Designing an antibody against a bacterial BIG2 domain-containing protein

A methionine sits on a strand at the heart of this binding site, offering a flexible, greasy side chain among polar and charged neighbours. It belongs to a bacterial BIG2 domain-containing protein, and the binder is an antibody Fv. All structures and binding effects here are computed estimates that experiments would have to confirm.

Target sequence: MNNLEQPQEPHYWDVFPKLIRVSRSPFVQRIPLSIRGLPEAPVFESSNPDVASVDQDGNVECGFVPGAAMILVWDSPERLSLRHVQVEVYGGGVSAPVEVPS

Starting design: VH: QVQLVQSGAEVKKPGASVKVSCKASGYTFTRYFIHWVRQAPGQGLEWVGWISSKSGYGFYAQKFRGRVTMTRDTSISTAYMELSRLRSDDTAVYYCARDNFIPFGPTVDYWGRGTLVTVSS VL: QAVLTQPPSVSGAPGQRVTISCTGSSSSIENSFGVHWYQQLPGTAPKLLIYGNDQRPSGVPDRFSGSKSGTSASLAITGLQAEDEADYYCQSFDINTYVMVFGGGTQLTVL

Numbering is sequential along each chain. The methionine is target M70, initially touched by heavy-chain F101 and light-chain F33 and F93. Each round mutates the reference, meaning the best design so far.

Problem 1: Heavy-chain Y32 in CDR-H1 and light-chain N31 in CDR-L1 have no steady target contact. What do Y32→R and N31→D do together?

Solution: Predicted affinity rises, and both mutations enter the reference. The pose shifts, and R32 forms a hydrogen bond with target N48 and a salt bridge with D50. Light-chain D31 finds no partner, so charge pairing is a plausible explanation, though this round cannot separate the mutations.

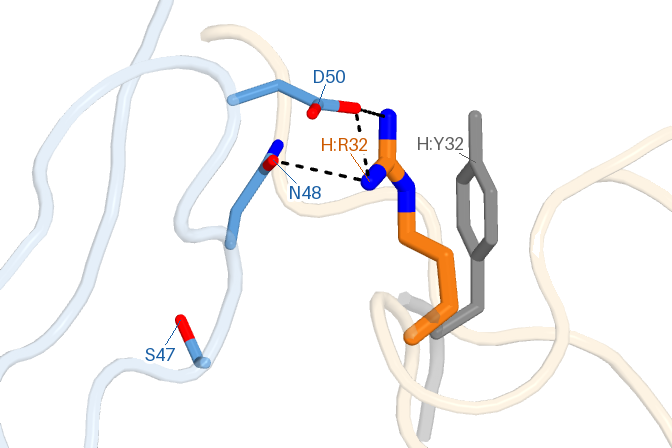
Heavy-chain Y32→R near target N48 and D50, with the old side chain gray, the new one orange and target residues blue. These views use one predicted model apiece and draw its polar contacts as dashes; a bond that most other predictions lack is treated as absent in the text.

Problem 2: Heavy-chain F33 in CDR-H1 touches target E45, S47 and L72, while heavy-chain F101 in CDR-H3 covers target S47, A68, A69 and M70. What follows from F33→M and F101→M?

Solution: The predicted effect is strongly negative, and no reliable pose emerges. Flexible methionines may be poor substitutes for flat, rigid rings.

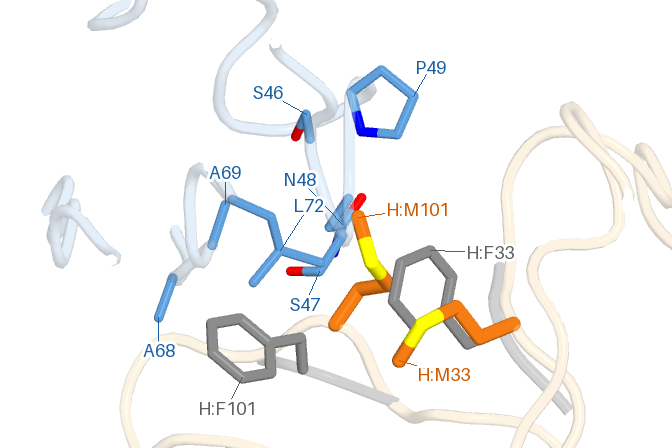
Heavy-chain F33→M and F101→M, laid onto the reference pose near target S47, A69 and L72.

Problem 3: Heavy-chain Y57 in CDR-H2 lies against target W74 and R79. How does Y57→R fare?

Solution: The modelled interface deteriorates. In a shifted pose, arginine reaches both residues but brings its positive charge close to target R79, which probably repels it.

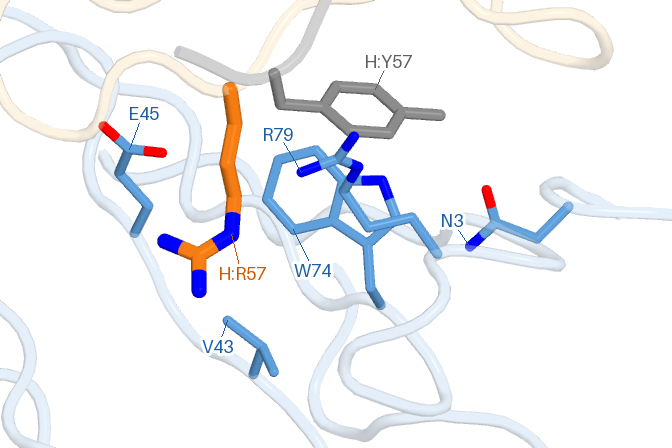
Heavy-chain Y57→R beside target W74 and R79.

Problem 4: Heavy-chain R32 bonds to target N48 and D50, and heavy-chain F101 covers the patch around target A69. What about R32→Y with F101→W?

Solution: Predicted affinity falls. The pose shifts and tryptophan touches target S47, N48, A69 and M70, but tyrosine replaces neither of arginine's bonds. That loss, the bulkier ring or both could be responsible.

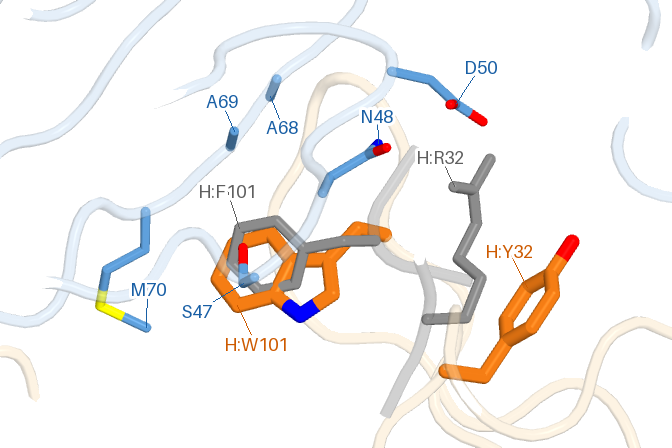
Heavy-chain R32→Y and F101→W with target N48, D50, A69 and M70.

Problem 5: Heavy-chain S52 in CDR-H2 hydrogen-bonds to target E45. What does S52→K do?

Solution: It is predicted to destabilize the complex severely, leaving the pose uncertain. Although lysine complements glutamate's charge, it probably needs more room than this position offers.

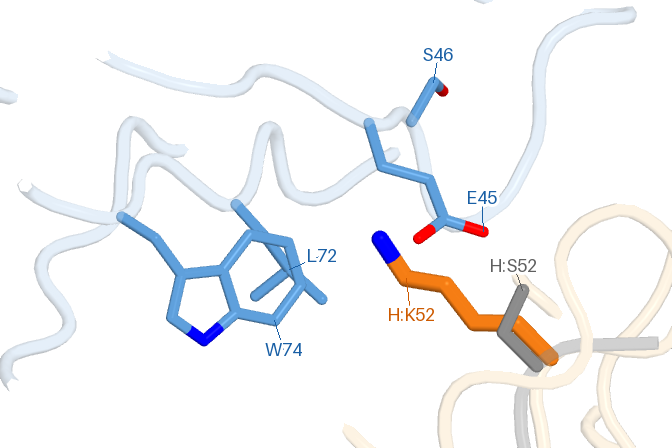
Heavy-chain S52→K, laid onto the reference pose near target E45, L72 and W74.

Problem 6: Heavy-chain R31 in CDR-H1 touches target P49 and forms a salt bridge with D50. What happens with R31→P?

Solution: The predicted effect is negative. Proline keeps only the P49 contact, and as the pose shifts, heavy-chain R32 also loses its bonds. Removing a charge while constraining the backbone may unsettle the loop.

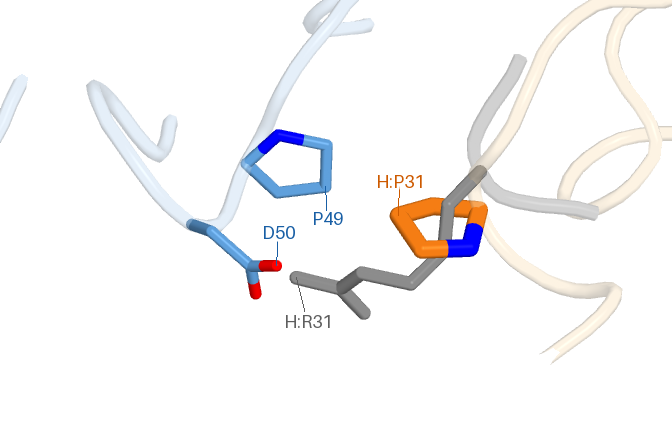
Heavy-chain R31→P beside target P49 and D50.

Problem 7: Heavy-chain R32 pairs with target N48 and D50, while light-chain M100 in CDR-L3 has no steady partner. How do R32→Y and M100→K fare?

Solution: Predicted affinity falls sharply, with no dependable pose. Losing arginine may contribute, and lysine might disturb the antibody's own packing.

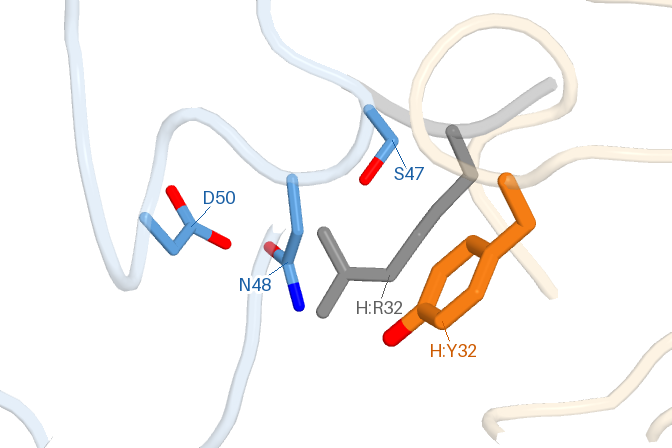
Heavy-chain R32→Y near target S47, N48 and D50.

Problem 8: Light-chain I95 in CDR-L3 just grazes target H84. What comes of I95→Q?

Solution: The modelled interface deteriorates badly, and the antibody cannot be placed with confidence. So slight a contact hardly explains this, but the position may need a hydrophobic side chain.

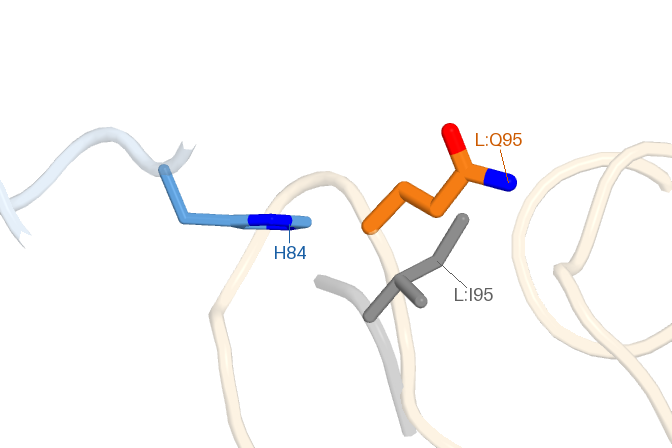
Light-chain I95→Q beside target H84.

Problem 9: Heavy-chain F33 rests against target E45, S47 and L72, and heavy-chain F101 against the patch around target A69. What about F33→M with F101→L?

Solution: The pair is predicted to destabilize the complex greatly, and the pose is unresolved. Hydrophobicity alone seems insufficient, although F33→M, shared with round 2, could account for both results.

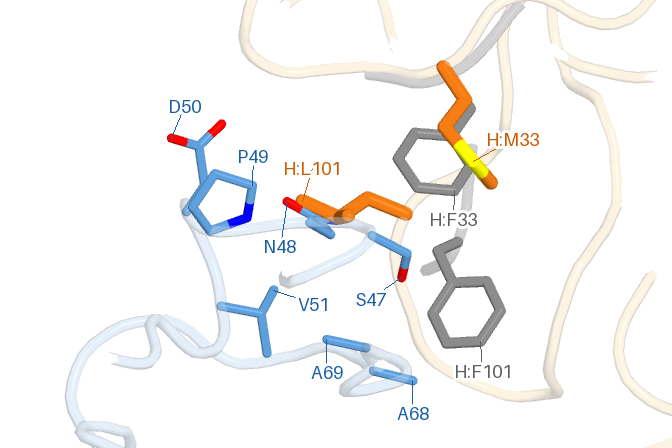
Heavy-chain F33→M and F101→L, laid onto the reference pose near target S47, A68 and A69.

Problem 10: Light-chain I95 has only its glancing contact with target H84. What does I95→F do?

Solution: The modelled interface improves, and F95 joins the reference. Its ring lies against target M70 and H84, probably covering surface that isoleucine cannot reach and polar glutamine suits poorly. As the pose shifts, light-chain F33 leaves M70, heavy-chain P103 meets target A68, and heavy-chain Y110 meets target P101.

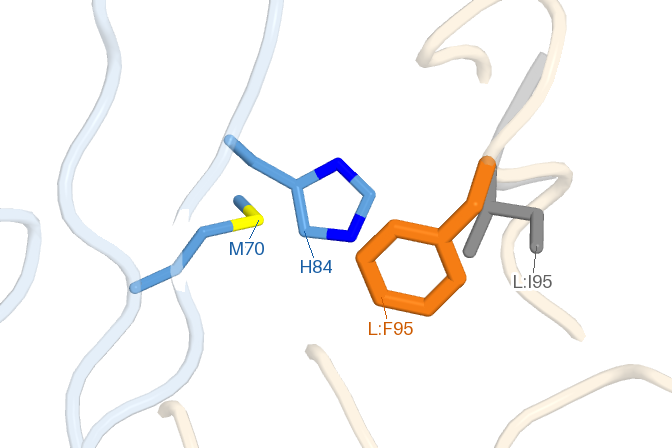
Light-chain I95→F with target M70 and H84.

Problem 11: Heavy-chain V108 in CDR-H3 makes no lasting target contact. How does V108→L fare?

Solution: Predicted affinity falls. Leucine makes none either, but the pose moves, costing light-chain Y51 a hydrogen bond to the backbone of target V98 and light-chain P57 its contact with target V100. The effect is probably indirect, through loop shape.

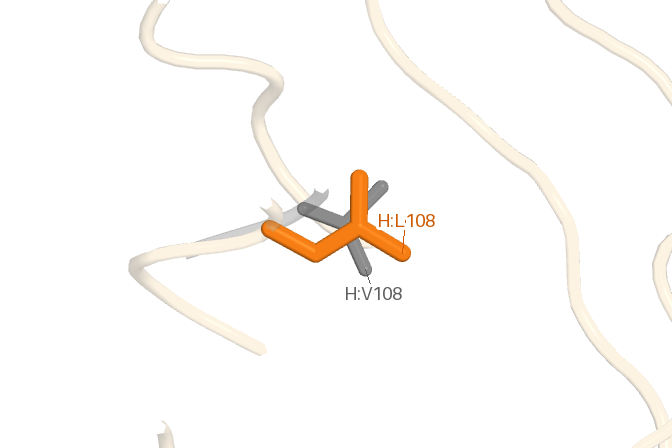
Heavy-chain V108→L, with no target residue close enough to draw.

Problem 12: Heavy-chain R32 still bonds to target N48 and D50. What does R32→Y do alone?

Solution: The predicted effect is strongly negative, with no trustworthy pose. This isolates arginine's value over tyrosine in this reference, plausibly because its charge suits target D50. Round 4's milder loss comes with an earlier reference and a second mutation.

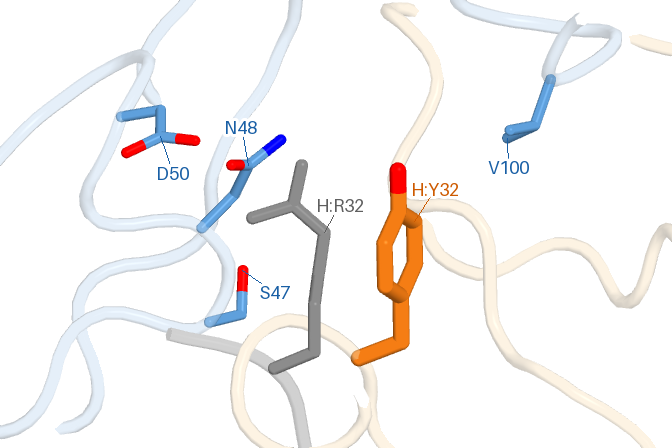
Heavy-chain R32→Y near target N48, D50 and V100.

Problem 13: Heavy-chain Y110 in CDR-H3 leans on target P101. What follows from Y110→L?

Solution: The modelled interface deteriorates. Leucine loses the contact, perhaps because it lacks an aromatic face to stack against proline.

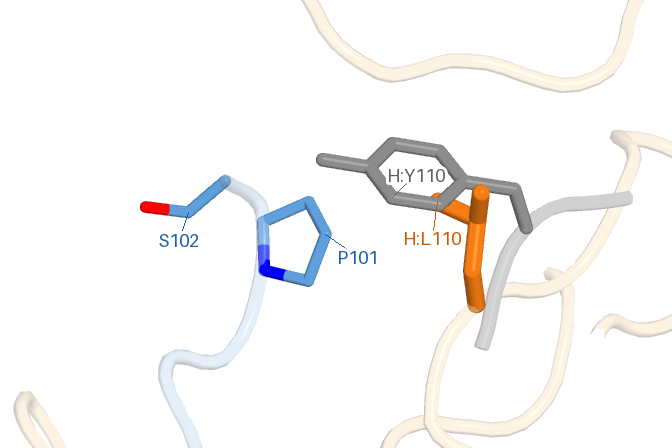
Heavy-chain Y110→L beside target P101 and S102.

Problem 14: In CDR-L3, light-chain F95 touches target M70 and H84. Light-chain Y98 lies along target L82, R83 and H84, hydrogen-bonding to that histidine's backbone and side chain. What do F95→S and Y98→E do?

Solution: Predicted affinity falls steeply, and no convincing pose remains. Replacing both rings with polar side chains probably strips away packing, though each mutation's share is unknown.

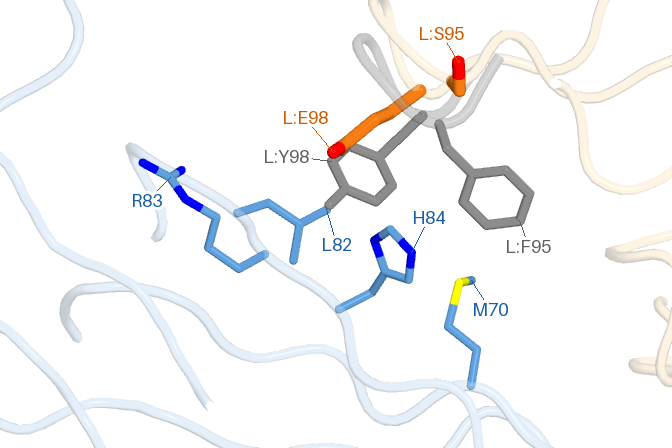
Light-chain F95→S and Y98→E, laid onto the reference pose near target M70, L82, R83 and H84.

Problem 15: Light-chain T97 in CDR-L3 has no steady target partner. What happens with T97→N?

Solution: The predicted effect is positive, and N97 enters the reference. It merely brushes target N2, while heavy-chain R32 loses its hydrogen bond and salt bridge. The contacts do not explain the gain.

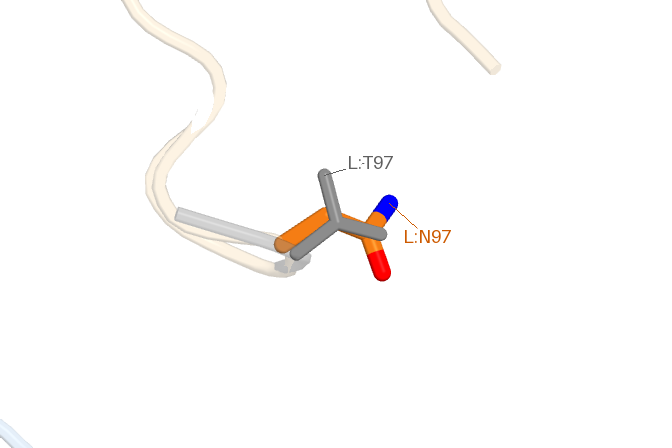
Light-chain T97→N, with no target residue close enough to draw.

Problem 16: Light-chain E30 in CDR-L1 makes no consistent target contact. What does E30→G do?

Solution: Predicted affinity is essentially unchanged, so the reference stays. Glycine makes no steady contact either, suggesting this side chain matters little.

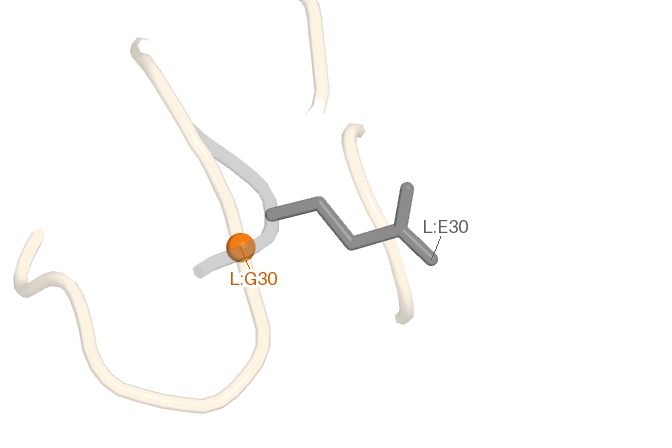
Light-chain E30→G, with no target residue close enough to draw.

The best design comes from round 15 and carries heavy-chain Y32→R with light-chain N31→D, I95→F and T97→N. Its interface is confidently modelled, and its predicted binding is far better than the starting design's.

Final design: VH: QVQLVQSGAEVKKPGASVKVSCKASGYTFTRRFIHWVRQAPGQGLEWVGWISSKSGYGFYAQKFRGRVTMTRDTSISTAYMELSRLRSDDTAVYYCARDNFIPFGPTVDYWGRGTLVTVSS VL: QAVLTQPPSVSGAPGQRVTISCTGSSSSIEDSFGVHWYQQLPGTAPKLLIYGNDQRPSGVPDRFSGSKSGTSASLAITGLQAEDEADYYCQSFDFNNYVMVFGGGTQLTVL

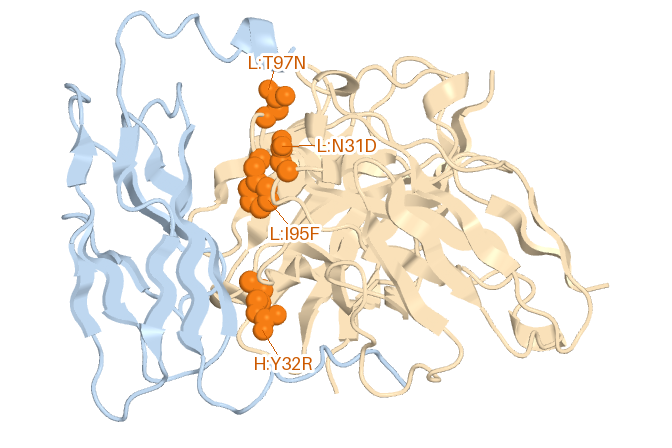
The final complex, with the target pale blue, the binder pale orange and side chains that differ from the start as orange spheres.

Against this target, the predictions favor aromatic rings over the strands. Light-chain F95 against target M70 and H84 is the clearest case. Heavy-chain F33 and F101 and light-chain Y98 also appear to carry the interface, though they are tested only in paired mutations. At the target's tail, heavy-chain Y110 supplies a favored ring against P101.

Near target D50, the predictions favor arginine at heavy-chain positions 31 and 32. Only R31 keeps its salt bridge in the final model, while R32 rests against target N48, so charge pairing may be only part of its value. Target E45 appears to suit a small hydrogen-bonding partner such as heavy-chain S52, and asparagine is preferred to threonine at light-chain 97 for unclear reasons.

The predictions argue against trading the rings for aliphatic or polar side chains, placing a positive charge beside target R79, and introducing proline at heavy-chain 31 or lysine at heavy-chain 52. Residues without target contacts also deserve care, since even a modest enlargement of heavy-chain V108 lowers predicted affinity.